The binding site on this nucleotidyltransferase domain-containing protein from Bacillota posed a problem of mixed chemistry. Nonpolar side chains lay among acidic and basic ones, so a binder had to cover greasy surface without stranding charges away from water.

The target sequence was: MKKLGYRVLAEDGITVYHEREAIKINVLQAFSNIDADIFLFGSRATGKAHERSDYDIGYYADQISPQMLTELKDKLEEMPIAARVDLVDFTNLNSEFIRIALRGGVEIWKQRKKNSLFS

The starting binder, a 115-residue nanobody, was: QVQLQESGGGLVQAGGSLRLSCAVSGIAVSDANLYWYRQAPGKQRELVAIILRSGSTYYADSAKGRFTISRDNTKNTVYLQMDNLKPEDTAVYYCNAKTVTDSYWGQGTQVTVSS

Structure prediction before any mutation:
């Protein structure tokens, strides 16, 4: 179990804010040289999440290294948080399903320059 | 070694129902995003339904209101309940499990809906 920087025991939402921001930093670092849409969706984006709800994080990019994805997954799994982090590949999903999935609300973390889902 | 095996297909009259099963071994269904696809003769394979690891479900318009995707983590199995079947639902149905880095496919099960 890792400590420091990721965990605050507070009922005012600080714990959720710190872990969300830590997750965001790790994901954005992994995609720092990749032209990608990165976004939070699902219950964490719509405000209907509880403390143990998964973080559903979508990505949409052309070619992504399997090695980079494996390293990111391992890093996220090592985080000292109760919630799971789910990386969802939107790159090969049907456009209809993308529209349906994003209808629930999203928090955009990064927007790709060409052919973004959000432009 | 990951294996996905679909079952439950067959011949059914229009208006009928079928329940497809996808037995998964080698990974836990709770660790994957799970999909049903179908392919009719002479057509491209199309996505029918999704159940994310979080439990969220999504459906193609052609399936919405008639089909239900679900999973049983204890049996490590994914289901597609298909109600009010129509001849245009005739296809081979495939389950697909995607983890962060890997994608696994079943062999498919034939569904034939007669008028």
């Amino acid at each position: 179990m890792k400590k420091l920087g990721y965990r605050v025991l507070a009922e005012d939402g600080i714990t959720v804010y710190h872990e969300r921001e830590a997750i965001k930093i790790n994901v954005l670092q992994a995609f720092s040289n990749i032209d990608a849409d990165i976004f939070l969706f699902g219950s964490r984006a719509t405000g209907k999440a509880h403390e143990r709800s998964d973080y559903d994080i979508g990505y949409y990019a052309d070619q992504i290294s399997p090695q980079m994805l494996t390293e990111l997954k391992d890093k996220l799994e090592e985080m000292p948080i109760a919630a799971r982090v789910d990386l969802v590949d939107f790159t090969n999903l049907n456009s209809e399903f993308i529209r349906i999935a994003l209808r629930g609300g999203v928090e955009i973390w990064k927007q790709r320059k060409k052919n973004s889902l959000f432009s | 070694q990951v294996q996905l095996q679909e079952s439950g297909g067959g011949l059914v009259q229009a208006g009928g129902s079928l329940r497809l099963s996808c037995a998964v071994s080698g990974i836990a269904v709770s660790d994957a995003n799970l999909y049903w696809y179908r392919q009719a003769p002479g057509k491209q394979r199309e996505l029918v339904a999704i159940i994310l690891r979080s439990g969220s479900t999504y459906y193609a318009d052609s399936a919405k209101g008639r089909f239900t995707i679900s999973r049983d983590n204890t049996k490590n199995t994914v289901y597609l309940q298909m109600d009010n079947l129509k001849p245009e639902d005739t296809a081979v149905y495939y389950c697909n499990a995607k983890t962060v880095t890997d994608s696994y496919w079943g062999q498919g099960t034939q569904v034939t809906v007669s008028s």

All structures and outcomes here were predicted by computation, and none was tested experimentally. Numbering is sequential along each chain rather than by an antibody scheme.

At the start, the nanobody's first binding loop, CDR1, touched target Arg84. CDR2 spanned the target's strands and, with framework residues, reached its helical Phe97. CDR3 met another target helix around Leu69.

## Design 1: position 30

The first edit put tryptophan in place of Ser30, a CDR1 residue whose backbone hydrogen-bonded to target Arg84. It was predicted to destabilize the complex relative to the start. No reliable pose emerged, perhaps because the broad, rigid ring was hard to accommodate.

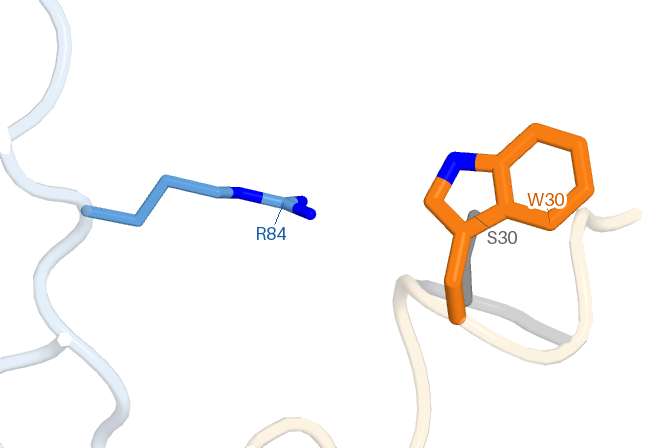
Tryptophan (orange) in place of Ser30 (gray), overlaid on the earlier pose, with target Arg84 (blue). Only one of the repeated predictions is pictured each time, with dashes for its possible hydrogen bonds; only those that persist from model to model count as bonds in the text.

## Design 2: position 59

Methionine went in place of Tyr59 in CDR2, which only grazed target Phe97 and Ile100. With this edit, the binder was expected to bind more tightly, and it became the best design so far. Methionine grazed the same residues, so the contacts did not explain the gain.

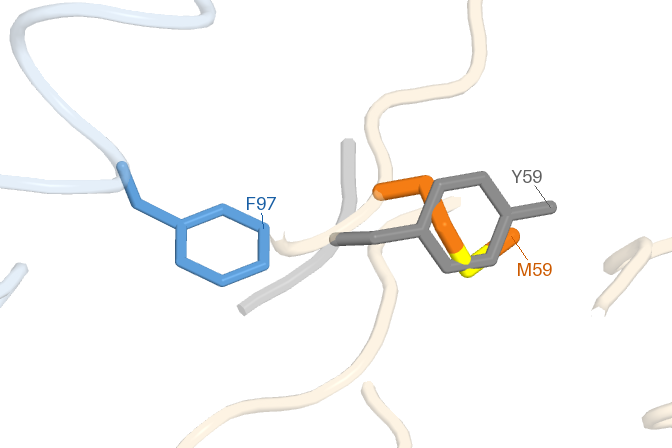
Methionine in place of Tyr59, with target Phe97.

## Design 3: position 101

Phenylalanine was tried in place of Thr101 in CDR3, which rested against target Pro66. Predicted binding deteriorated sharply. The binder found no convincing placement, suggesting too little room for an aromatic ring against this helix.

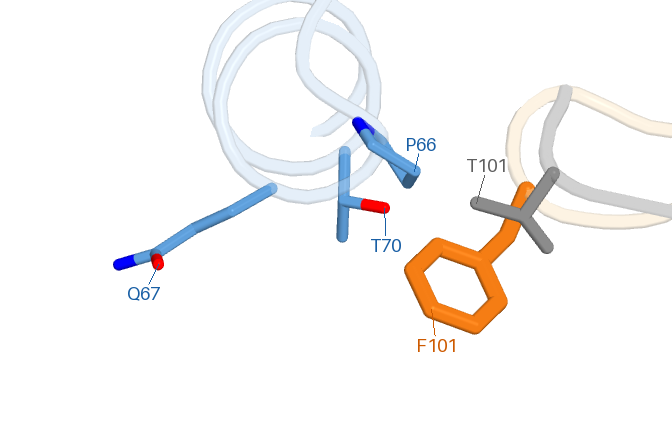
Phenylalanine in place of Thr101, with target Pro66, Gln67 and Thr70.

## Design 4: positions 33 and 54

This design had aspartate in place of Asn33 in CDR1 and isoleucine in place of Ser54 in CDR2. Asn33 had brushed target residues 86 to 88, while Ser54 touched target Asp54 and hydrogen-bonded to target Asp56. The modelled binder underperformed the best design so far. It adopted a different pose, in which Asp33 formed a salt bridge with target Arg103 and Ile54 had no stable contact. Losing the serine hydroxyl may have contributed, but neither edit was isolated.

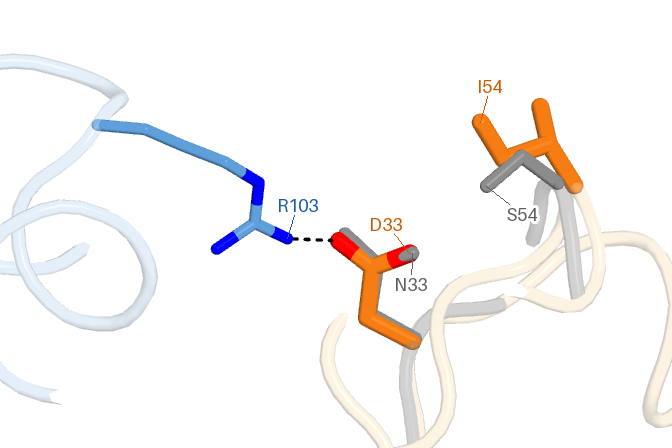
Aspartate and isoleucine in place of Asn33 and Ser54, with target Arg103 and the old binder overlaid on the new pose.

## Design 5: position 53

Phenylalanine went in place of Arg53 in CDR2. The arginine had a salt bridge to target Glu77 and a backbone hydrogen bond to target Asp86, but also lay against the like-charged target Arg84. The edit was predicted to favor binding strongly and was kept alongside Met59. The ring lay on target Arg84, Val85 and Asp86, and binder Asn33 gained a hydrogen bond to that aspartate. Relieving repulsion and covering the strand with a flat surface probably outweighed the lost salt bridge.

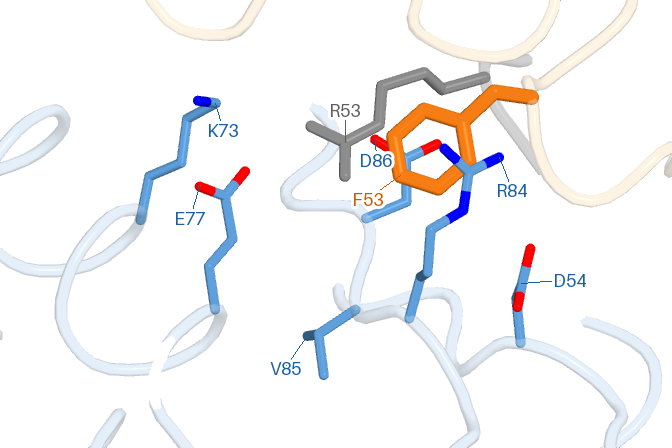
Phenylalanine in place of Arg53, with target Glu77, Arg84, Val85 and Asp86.

## Design 6: threonine at 50

Threonine was put in place of Ile50, a CDR2 residue packed against target Phe97. The computed outcome was a much less stable complex, with no dependable pose. Threonine retained the branching but was smaller and more polar, probably a poor partner for the aromatic ring.

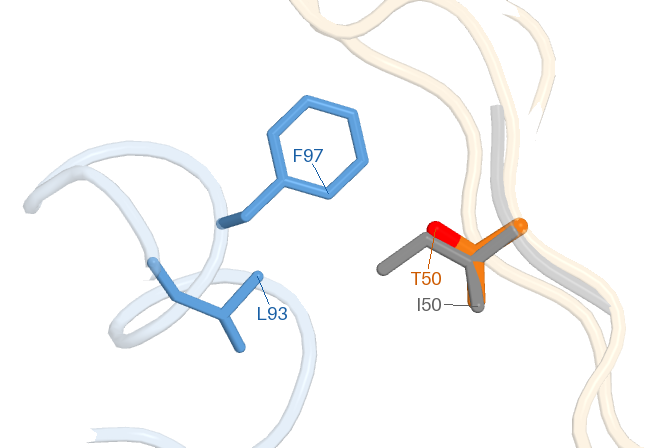
Threonine in place of Ile50, overlaid on the earlier pose, with target Leu93 and Phe97.

## Design 7: glutamine at 50

Glutamine in place of Ile50 altered the same contact with target Phe97. The binder was expected to bind far less tightly, and its placement was uncertain. Greater length apparently could not make up for bringing a polar amide to a nonpolar patch.

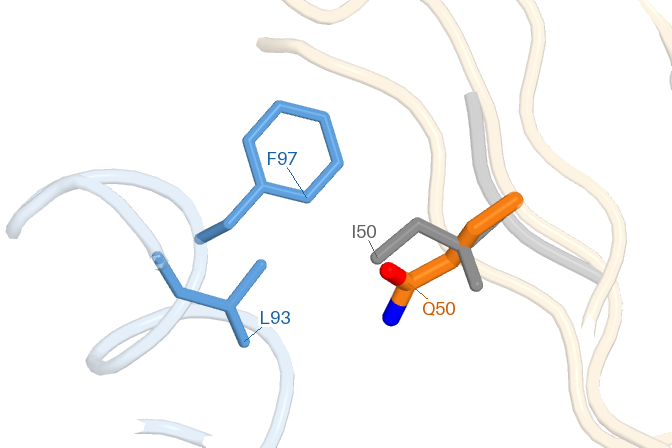
Glutamine in place of Ile50, overlaid on the earlier pose, with target Leu93 and Phe97.

## Design 8: position 54

Alanine in place of binder Ser54 removed the hydroxyl from a residue that touched target Asp54 and hydrogen-bonded to target Asp56. Predicted binding deteriorated greatly. Alanine touched target Asp54 and Arg84, and its backbone bonded to target Asp86. Although its neighbors gained contacts, binder Ser30, Asp31 and Asn33 lost their polar links to target Arg84 and Asp86. The hydroxyl may therefore have helped align both loops.

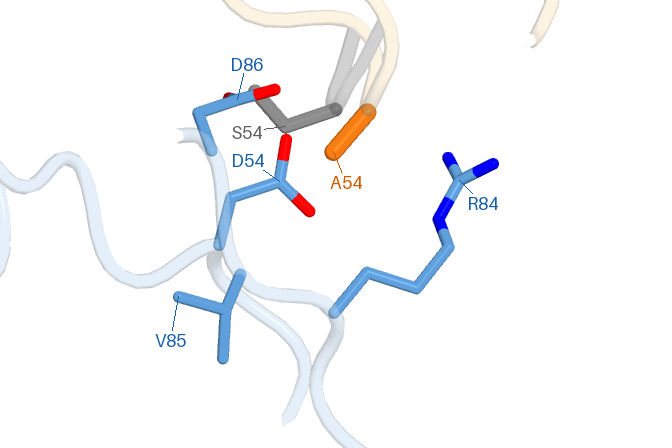
Alanine in place of Ser54, with target Asp54, Arg84 and Asp86 and the old binder overlaid on the new pose.

## Design 9: threonine at 52

Threonine went in place of Leu52 in CDR2, which covered target Phe41 and Val88. In the predictions, this binder fell far short of the best design so far. Threonine instead touched and hydrogen-bonded to target Asp86. Other contacts formed, but CDR1 lost its links to target Arg84 and Asp86. New hydrogen bonds seemed a poor exchange for leucine's nonpolar fit.

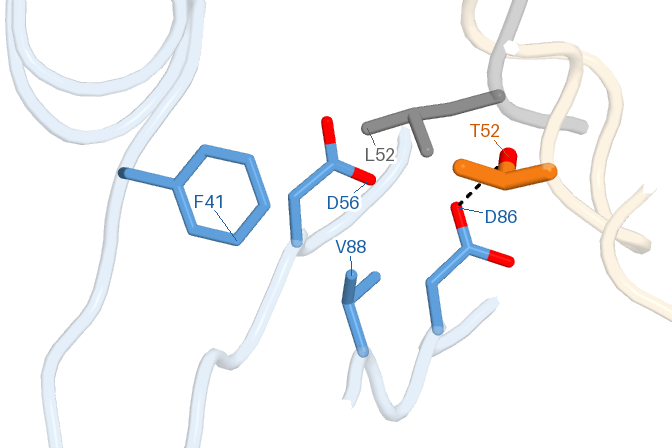
Threonine in place of Leu52, with target Phe41, Asp86 and Val88.

## Design 10: positions 33 and 58

Methionine in place of Asn33 was paired with leucine in place of Tyr58 in CDR2. Asn33 had hydrogen-bonded to target Asp86, and Tyr58 had contacted target Phe41, Phe97, Ile100 and Ala101. Together the edits were predicted to disfavor binding strongly, and no clear pose resulted. Losing the amide, the broad ring or both could have been responsible.

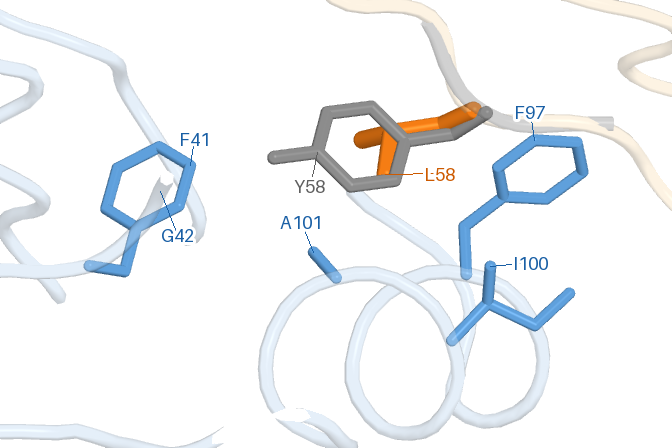
Leucine in place of Tyr58, overlaid on the earlier pose, with target Phe41, Phe97, Ile100 and Ala101.

## Design 11: tryptophan at 50

Tryptophan was tried in place of Ile50, opposite target Phe97. The modelled complex was greatly destabilized and had no reliable geometry. Taken with threonine and glutamine, this suggested that the position needed compact shape as well as nonpolar character.

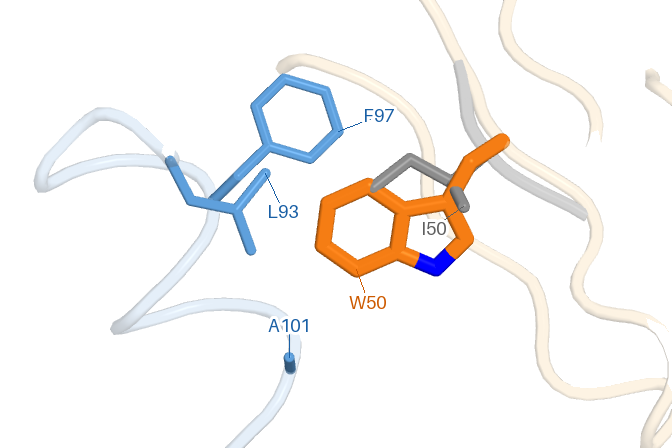
Tryptophan in place of Ile50, overlaid on the earlier pose, with target Leu93, Phe97 and Ala101.

## Design 12: arginine at 52

Arginine went in place of Leu52, the partner of target Phe41 and Val88. Much weaker binding was expected, and the binder could not be placed with confidence. Despite nearby target aspartates, a long, charged side chain probably suited this nonpolar spot poorly.

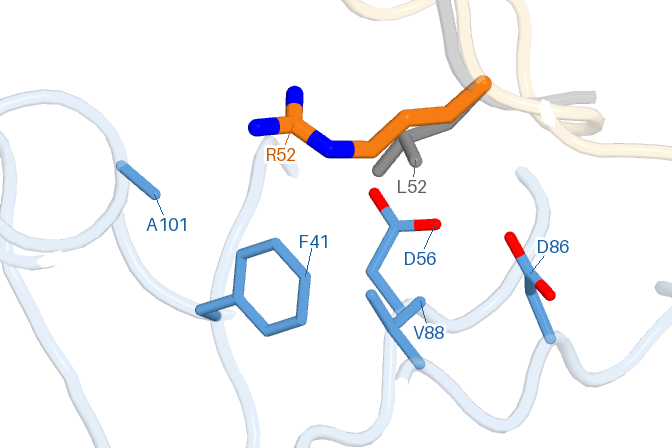
Arginine in place of Leu52, overlaid on the earlier pose, with target Phe41, Asp56, Asp86 and Val88.

## Design 13: position 33

Histidine was put in place of Asn33, which hydrogen-bonded to target Asp86. Computed binding worsened markedly. Histidine lay against target Asp86 and Val88 and bonded to the backbone of target Leu87. Meanwhile binder Leu52, Ser54 and Tyr58 lost their respective contacts with target Phe41, Asp56 and Ile100, the first two now engaging target Asp86. The larger ring may have nudged CDR2 out of position.

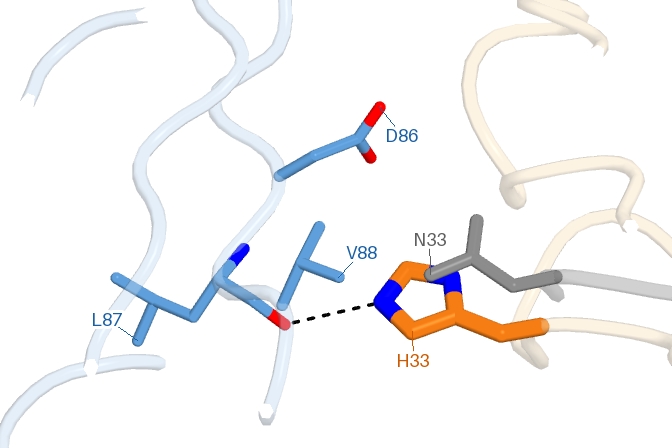
Histidine in place of Asn33, with target Asp86, Leu87 and Val88.

## Design 14: positions 30 and 101

Arginine in place of Ser30 came with proline in place of Thr101. The serine backbone had bonded to target Arg84, and the threonine had touched target Pro66. This binder was predicted to outperform the best design so far, and both edits were carried forward.

Arg30 kept the backbone bond, while Pro101 spread across target Pro66, Leu69 and Thr70. The backbones of binder Thr99 and Val100 gained hydrogen bonds to target Lys73, although Val100 no longer packed against it. Binder Ser56 lost a hydrogen bond to target Asp56, and binder Tyr58 lost contact with target Phe41. Proline may have shaped CDR3 to fit the helix, but the gain could not be assigned to either edit alone.

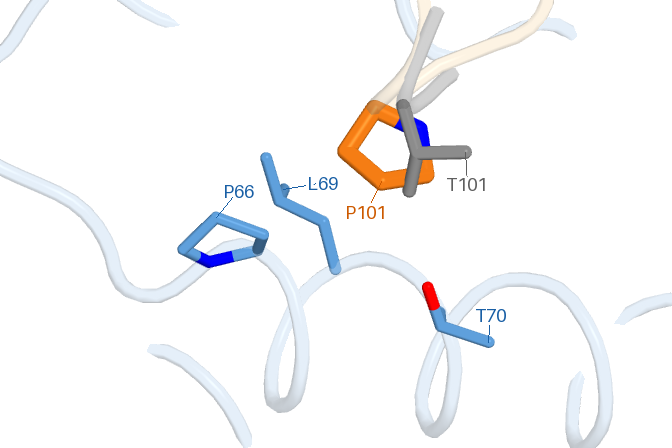
Proline in place of Thr101, with target Pro66, Leu69 and Thr70.

## Design 15: positions 53 and 101

Tyrosine went in place of Phe53, which covered target residues 84 to 86, and phenylalanine in place of Pro101, which met target Pro66, Leu69 and Thr70. The pair strongly disfavored predicted binding and left no trustworthy pose. Phenylalanine at 101 had already fared badly alone, so tyrosine's effect remained unknown.

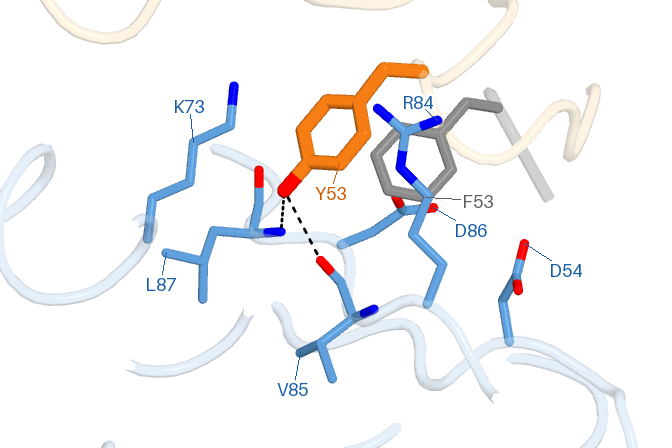
Tyrosine in place of Phe53, with target Arg84, Val85 and Asp86.

## Design 16: positions 33 and 35

CDR1 received serine in place of Asn33 and alanine in place of Tyr35. Asn33 had bonded to target Asp86, whereas Tyr35 only skimmed target Val88 and Leu93. The predicted outcome was a far less stable complex without a well-defined pose. Serine may have been too short to keep the bond, or the tyrosine may have supported the binder's own structure.

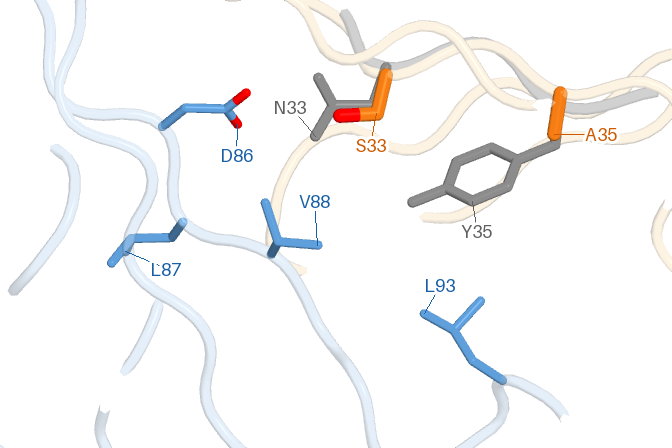
Serine and alanine in place of Asn33 and Tyr35, with target Asp86, Val88 and Leu93.

## Design 17: positions 53 and 58

Histidine in place of Phe53 accompanied phenylalanine in place of Tyr58. Phe53 had lain along target residues 84 to 86, and Tyr58 against target Phe97, Ile100 and Ala101. The binder was expected to bind far less tightly. Phe58 kept the same partners, while His53 hydrogen-bonded to target Asp54 and Asp86 and still touched target Arg84, but left target Val85. Burying a more polar ring may have cost more than those bonds repaid, though the missing tyrosine hydroxyl could also have mattered.

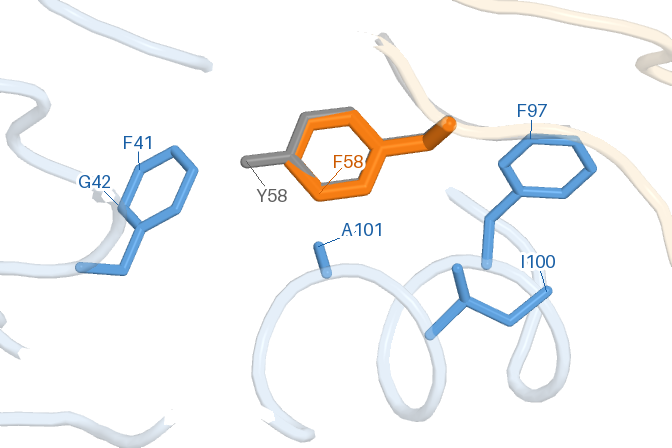
Phenylalanine in place of Tyr58, with target Phe97, Ile100 and Ala101.

## What the predictions favored

Design 14 was the best overall, with predicted binding far better than at the start. It carried Arg30, Phe53, Met59 and Pro101.

Its sequence was: QVQLQESGGGLVQAGGSLRLSCAVSGIAVRDANLYWYRQAPGKQRELVAIILFSGSTYMADSAKGRFTISRDNTKNTVYLQMDNLKPEDTAVYYCNAKTVPDSYWGQGTQVTVSS

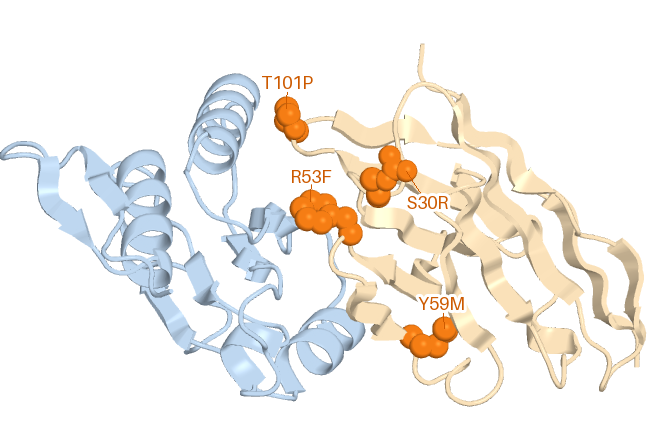
The final complex, with the target pale blue, the binder pale orange and the side chains changed from the start as orange spheres.

The predictions favored an interface centered on CDR2: compact, nonpolar Ile50 against target Phe97, Leu52 over target Phe41 and Val88, and the uncharged ring of Phe53 along the strand bearing target Arg84. Binder Tyr58 covered the helix around target Ile100, though it was never edited alone. Small polar side chains suited the target's acids, with binder Asn33 bonding to target Asp86 and binder Ser54 to target Asp56. Proline at 101 was favored together with arginine at 30, and methionine at 59 helped for no evident reason.

The predictions argued against polar or oversized residues at binder positions 50 and 52, arginine at 53, bulky aromatics at 30 and 101, and replacing Asn33 or Ser54. New hydrogen bonds were a poor guide when they came at the expense of these central contacts.